The binder, a nanobody, covered a mostly beta-strand surface of a ChrR-like cupin domain-containing protein from Cyanophyceae, along with neighbouring loops. Every structure and outcome here was computed, and none rests on a binding measurement. Residues are numbered sequentially along each chain, not by an antibody scheme.

Target sequence: MIYKDIFKQGYDYQALAWSPFREGVEIHKLYGADSGAEAALLKYEVGAKVPRHTHAGFEHIFILEGTQSDQNGTYEAGTLVINSPSTNHDVYSKDGCVVLIIWEKPVVMEN

Starting nanobody: QVQLVESGGGLVQPGGSLRLSCAASGFTFSEYLMSWVRQAPGEGFEWVSSISKRGRTYDGDSAKGRFTTSRDDAKNTLYLQMSNLQPEDTGVYYCATGAPTLGPHFLDSWGQGTQVTVSS

All edits were made in the binder, each step building on the running best, which at first was the starting design.

## Step 1: positions 101 and 102

Tyrosine in place of Thr101 and lysine in place of Leu102, both in CDR3, lowered predicted affinity. Thr101 had hydrogen-bonded to the backbone of target Pro20, and Leu102 had rested against target Phe21, Ile27, Lys29, Glu38 and Trp103. The variant had no reliable pose. Extra bulk at 101 or a charge on that largely nonpolar patch may have been responsible.

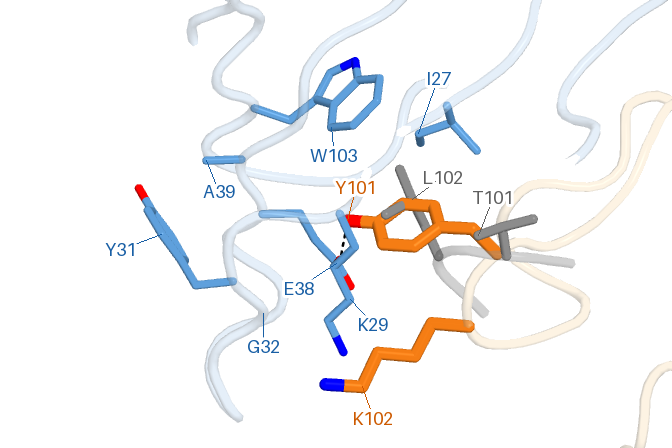
Tyrosine in place of Thr101 and lysine in place of Leu102 near target Ile27, Lys29 and Glu38, with old side chains gray, new ones orange and target residues blue. These views use one predicted model apiece and draw its polar contacts as dashes; the description keeps to bonds found in a majority of the models.

## Step 2: positions 58 and 102

With tryptophan in place of Tyr58 and phenylalanine in place of Leu102, predicted binding improved greatly. In CDR2, Trp58 still lay on target Pro20 and replaced a hydrogen bond to target Glu26 with packing. Phe102 kept leucine's contacts except target Phe21. Broader rings plausibly covered more surface, though this step could not divide the credit. Both edits were carried forward.

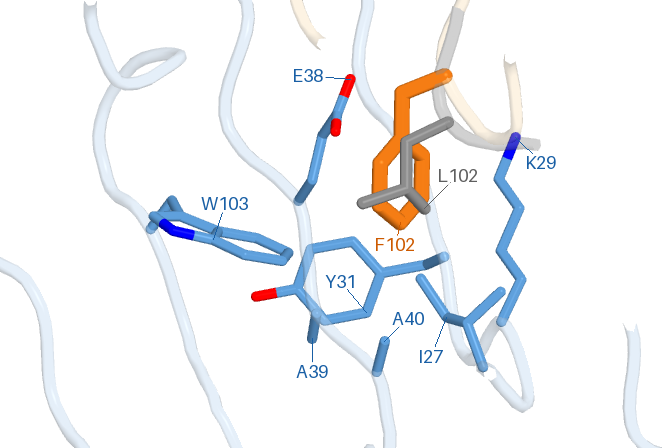
Phenylalanine in place of Leu102, with target Ile27, Lys29, Glu38 and Trp103.

## Step 3: position 106

With tyrosine in place of Phe106 in CDR3, the binder's modelled hold was about the same. The ring gained a hydrogen bond to target Glu38 and stayed against target Phe21, Pro106 and Val107, but left target Trp103. Gain and loss may have cancelled, and Phe106 stayed.

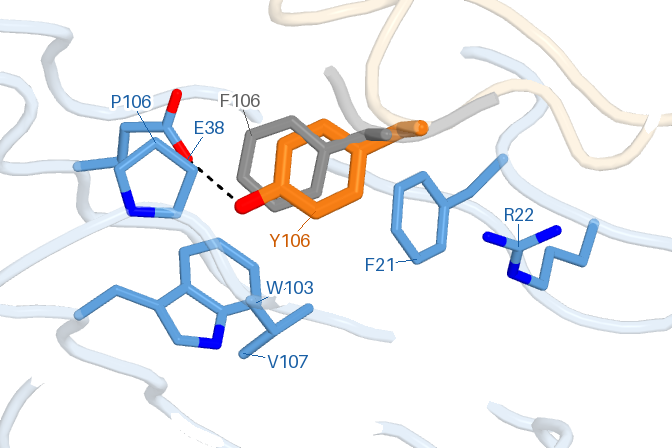
Tyrosine in place of Phe106, with target Phe21, Glu38 and Trp103.

## Step 4: position 106

Tryptophan in place of Phe106 was predicted to be favorable. It too hydrogen-bonded to target Glu38, but kept target Trp103 while giving up target Pro106. Binder Thr101 also reached target Lys29. An indole offers both a wide nonpolar face and a hydrogen-bond donor, which seemed to suit this aromatic patch with an acidic edge. Trp106 joined the running best.

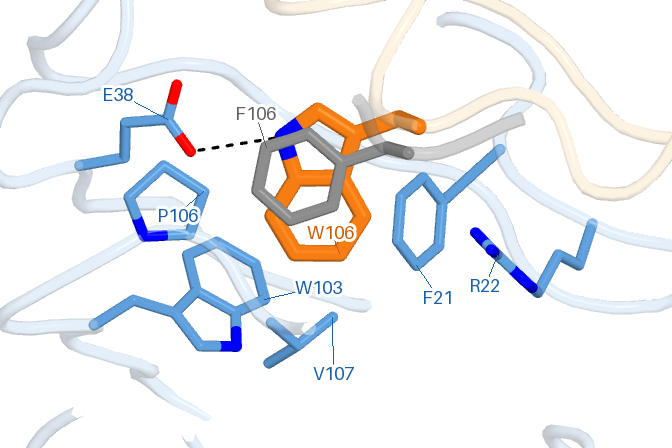
Tryptophan in place of Phe106, with target Phe21, Glu38 and Trp103.

## Step 5: positions 53 and 102

Arginine in place of Lys53, with tryptophan in place of Phe102, tended to worsen computed binding. Arg53 in CDR2 added a salt bridge to target Glu23. Trp102, however, shifted toward target Tyr31 and away from target Ile27, Ala40 and Trp103. It may have been too large for the site, though neither edit was tried alone. Both were dropped.

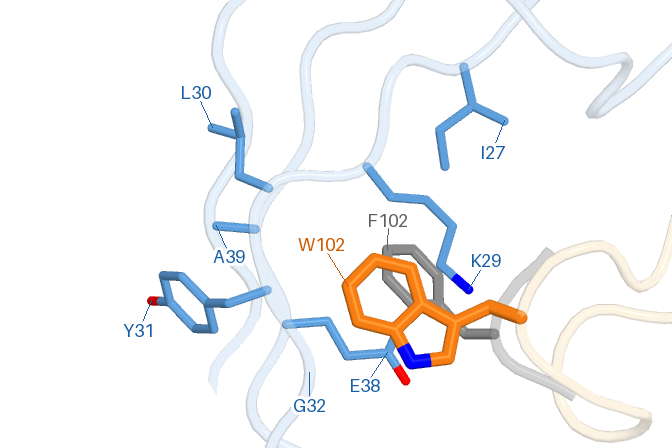
Tryptophan in place of Phe102, with target Ile27, Lys29, Tyr31 and Glu38.

## Step 6: positions 56 and 99

Phenylalanine in place of Arg56 and leucine in place of Ala99 weakened predicted binding sharply, leaving no dependable pose. Arg56 in CDR2 had formed a salt bridge with target Glu26, which phenylalanine cannot do. Ala99 in CDR3 had nestled against target Pro20 and Phe21, close enough for a backbone-to-backbone hydrogen bond with the latter, so leucine may have lacked room.

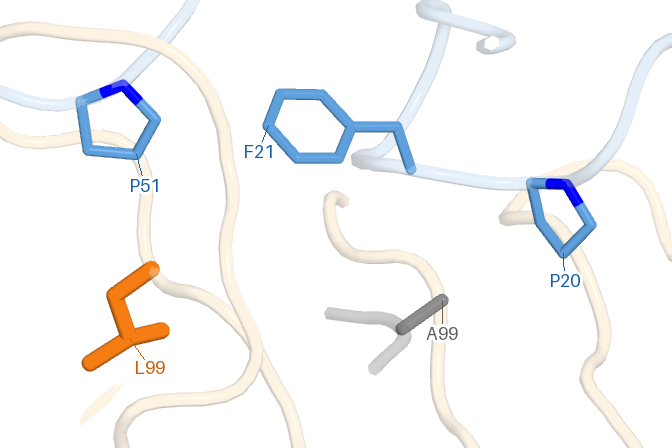
Leucine in place of Ala99, overlaid on the earlier pose beside target Pro20 and Phe21.

## Step 7: positions 33 and 109

Arginine in place of Leu33 and threonine in place of Ser109 sent predicted affinity far down, and the complex could not be placed with confidence. Leu33 in CDR1 had packed against target Pro20, Arg22 and Glu23, whereas Ser109 in CDR3 only grazed target Asn111. A long positive side chain beside target Arg22 was the likelier, though unproven, cause.

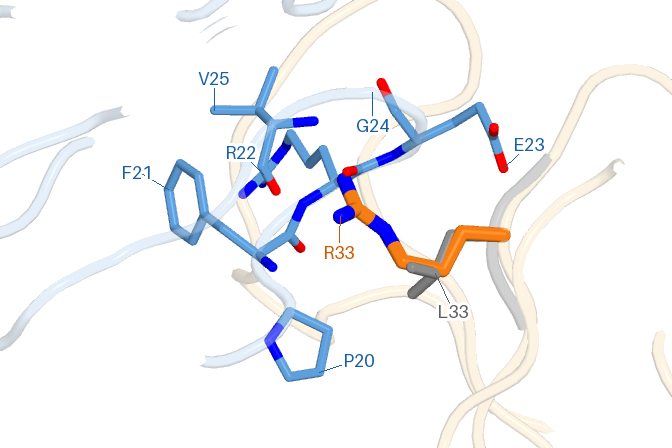
Arginine in place of Leu33, overlaid on the earlier pose beside target Pro20, Arg22 and Glu23.

## Step 8: position 33

With proline in place of Leu33, modelled binding deteriorated severely, and no trustworthy pose emerged. Besides packing, Leu33 had hydrogen-bonded to target Glu23 through its backbone. Proline lacks the backbone NH, restricts the loop and reaches less far, any of which could have undone this contact.

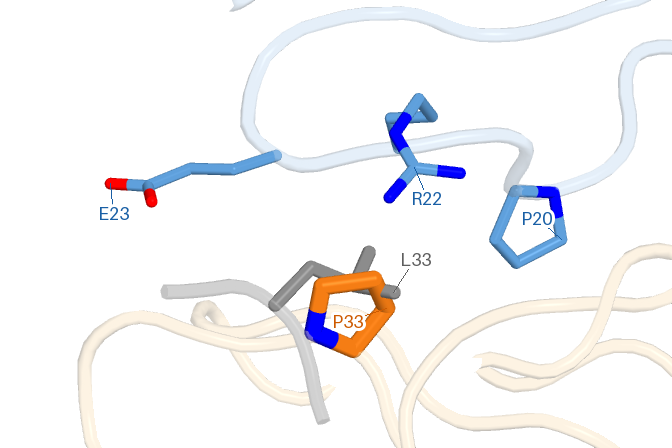
Proline in place of Leu33, with target Pro20, Arg22 and Glu23.

## Step 9: positions 99 and 108

With aspartate in place of Ala99 and serine in place of Asp108, the predicted hold was much weaker and the pose uncertain. Aspartate put a charge where a methyl group had met target Pro20 and Phe21. Serine removed the charge behind CDR3's salt bridge to target Arg22. Either could have accounted for the loss.

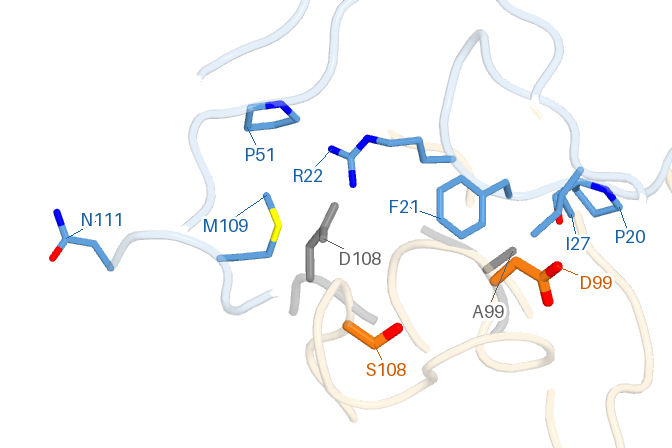
Aspartate in place of Ala99 and serine in place of Asp108, with target Pro20, Phe21 and Arg22.

## Step 10: position 99

Glycine in place of Ala99 was computed to be unfavorable. The backbone hydrogen bond with target Phe21 survived, and binder Trp58 gained one to target Glu26, but the side-chain packing on target Pro20 and Phe21 vanished. Alanine's single methyl apparently filled a useful space and may also have steadied the loop, so it stayed.

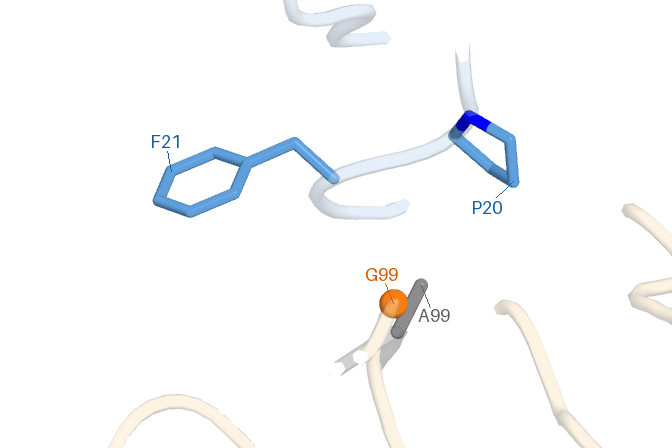
Glycine in place of Ala99, with target Pro20 and Phe21.

## Step 11: positions 33 and 56

Phenylalanine in place of Leu33, with aspartate in place of Arg56, worsened predicted binding greatly and gave no convincing pose. The ring may have crowded leucine's seat against target Pro20, Arg22 and Glu23. Aspartate replaced the salt-bridge partner of target Glu26 with a like charge. The two effects could not be separated.

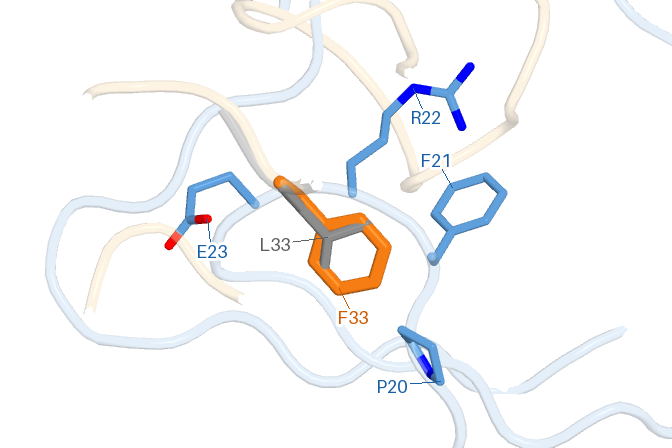
Phenylalanine in place of Leu33, overlaid on the earlier pose beside target Pro20, Arg22 and Glu23.

## Step 12: position 56

Isoleucine in place of Arg56 weakened modelled binding drastically, and the pose was again unreliable. This edit alone removed the positive partner of target Glu26. All three variants lacking Arg56 fared very poorly, suggesting that its salt bridge anchored CDR2.

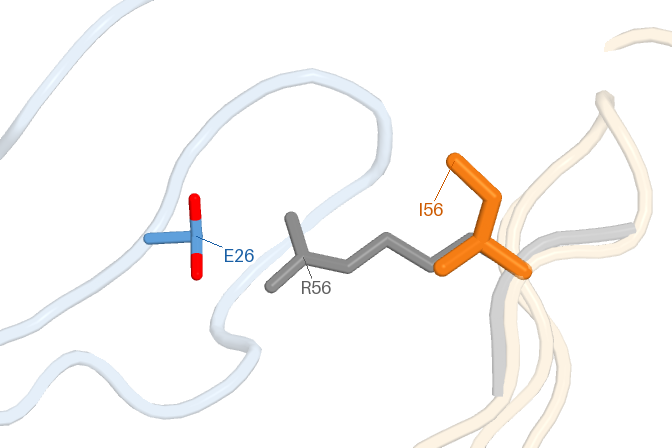
Isoleucine in place of Arg56, overlaid on the earlier pose beside target Glu26.

## Step 13: position 102

Leucine in place of Phe102 left predicted affinity roughly level. It regained target Phe21, lost target Gly32 and Ala40, and kept target Ile27, Lys29, Glu38 and Trp103. Either side chain seemed to fill the site, hinting that Trp58 drove the gain in step 2, although position 106 had changed since. Phe102 was retained.

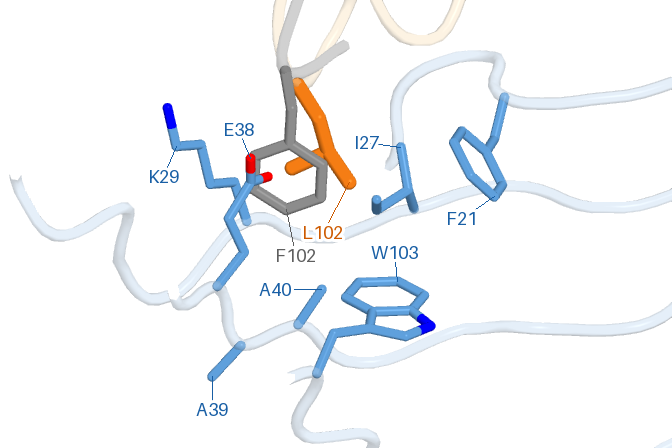
Leucine in place of Phe102, with target Phe21, Ile27, Ala40 and Trp103.

## Step 14: positions 32 and 102

With serine in place of Tyr32 and leucine in place of Phe102, computed binding persisted nearly unchanged. Leucine packed as before, and position 32 in CDR1 only brushed target Glu23 with either side chain, so its ring seemed dispensable. Binder His105 and Trp106 lost hydrogen bonds to target Glu38 at no evident cost. Neither edit was kept.

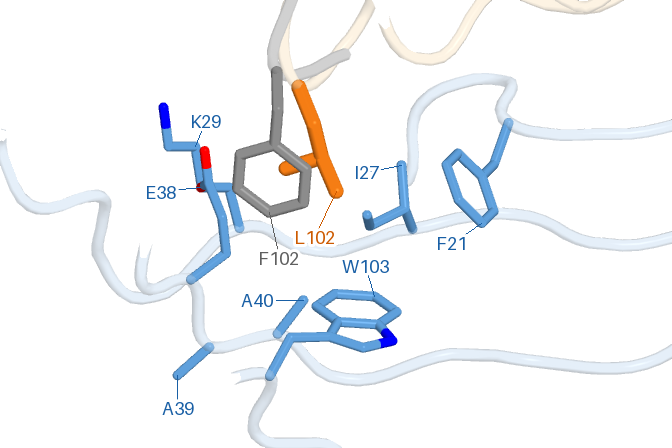
Leucine in place of Phe102, with target Phe21, Ile27, Glu38 and Trp103.

## Step 15: positions 53 and 104

With serine in place of Lys53 and isoleucine in place of Pro104, the predicted hold was stronger. Ser53 kept the backbone hydrogen bond to target Glu23 and traded lysine's packing there for a second hydrogen bond. Position 104 made no lasting target contact either way, but losing proline may have relaxed CDR3: binder Thr101 moved onto target Ser19 and Pro20, and Phe102 reached target Phe21. Neither edit was isolated, and both entered the running best.

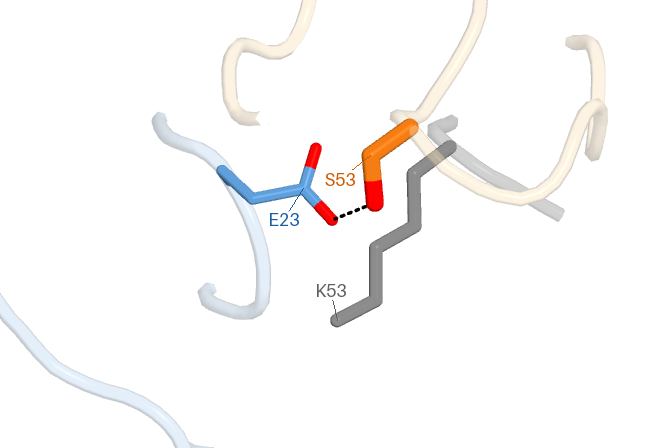
Serine in place of Lys53, with target Glu23.

## Step 16: positions 32 and 102

Asparagine in place of Tyr32 and valine in place of Phe102 were strongly unfavorable in the prediction. Position 32 remained marginal. Val102 gained a backbone hydrogen bond to target Lys29 but stopped packing on it and on target Ala40 and Trp103. Valine was probably too short, though asparagine may have contributed.

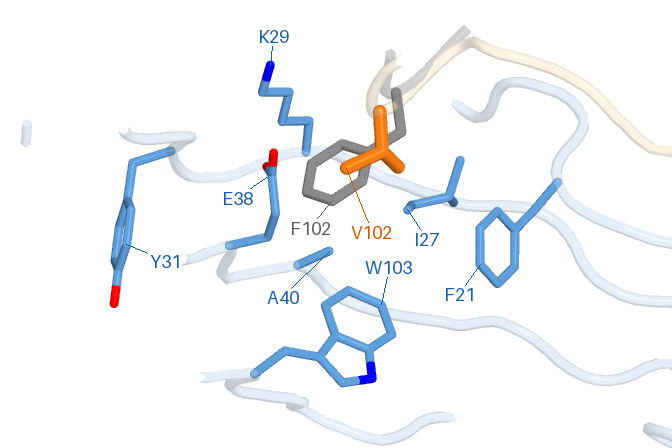
Valine in place of Phe102, with target Lys29, Ala40 and Trp103.

## Step 17: positions 32 and 106

Arginine in place of Tyr32, with glutamine in place of Trp106, worsened expected binding markedly. Arg32 scarcely met the target. Gln106 kept target Phe21 and the hydrogen bond to target Glu38 but lost target Trp103 and Pro106. This suggested that the ring mattered more than the hydrogen bond, although an effect of Arg32 could not be excluded.

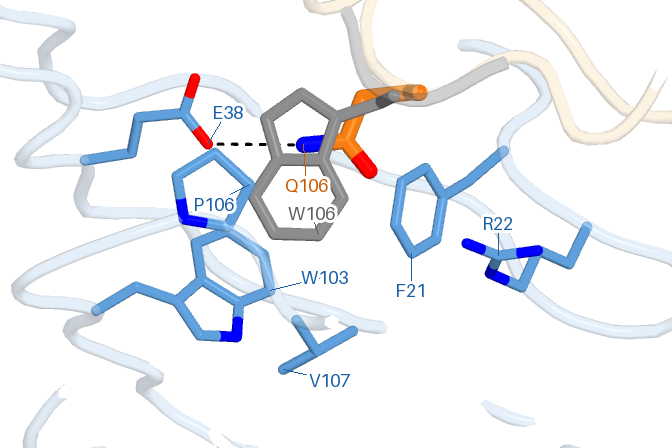
Glutamine in place of Trp106, with target Phe21, Glu38, Trp103 and Pro106.

## Step 18: positions 52 and 102

Aspartate in place of Ser52 and isoleucine in place of Phe102 weakened predicted binding. Ser52 in CDR2 had hardly contacted target Glu23, and aspartate brought a like charge close to it. Ile102 retained only target Ile27 and Lys29, perhaps because early branching limited its reach. Repulsion and thinner packing could both have contributed, and neither edit was kept.

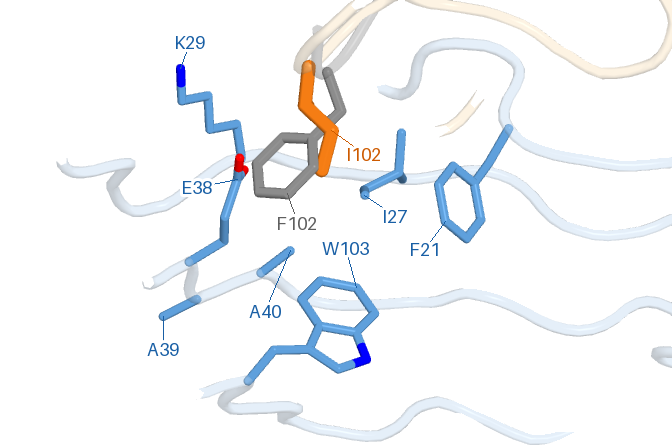
Isoleucine in place of Phe102, with target Phe21, Ile27, Lys29 and Trp103.

## The design and its target

The best design overall came from step 15, carrying Ser53, Trp58, Phe102, Ile104 and Trp106. It had a confidently modelled interface and was predicted to bind far better than the start.

Final nanobody: QVQLVESGGGLVQPGGSLRLSCAASGFTFSEYLMSWVRQAPGEGFEWVSSISSRGRTWDGDSAKGRFTTSRDDAKNTLYLQMSNLQPEDTGVYYCATGAPTFGIHWLDSWGQGTQVTVSS

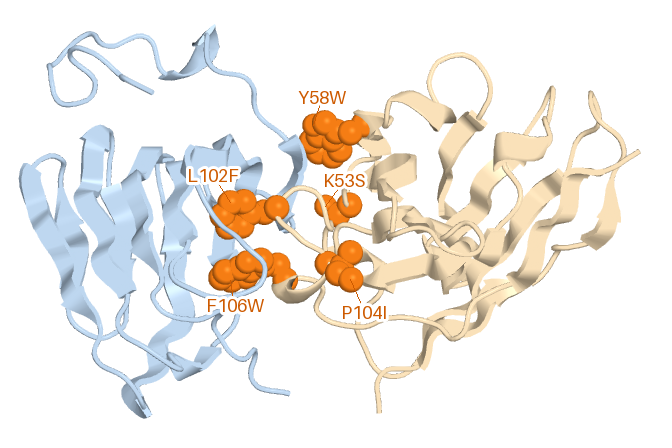
The whole final complex, with the target pale blue, the binder pale orange and side chains that differ from the start as orange spheres.

The predictions favored close nonpolar packing around target Pro20 and Phe21, with leucine at binder position 33, alanine at 99 and, probably, tryptophan at 58. On the patch around target Ile27 and Trp103, binder position 102 did best with phenylalanine or leucine. Position 106 favored an aromatic ring, especially tryptophan. Among the binder's polar contacts, Arg56 opposite target Glu26 had the clearest support. Asp108 opposite target Arg22, Ser53 at target Glu23 and Thr101 at target Pro20 belonged to the favored design but were never tested alone.

The predictions argued against proline at binder position 33, glycine at 99 and loss of the positive charge at 56. Less certainly, because these came in pairs, they disfavored bulky or charged replacements at 33 and 99, an acid at 52, glutamine at 106, and valine, isoleucine, tryptophan or lysine at 102.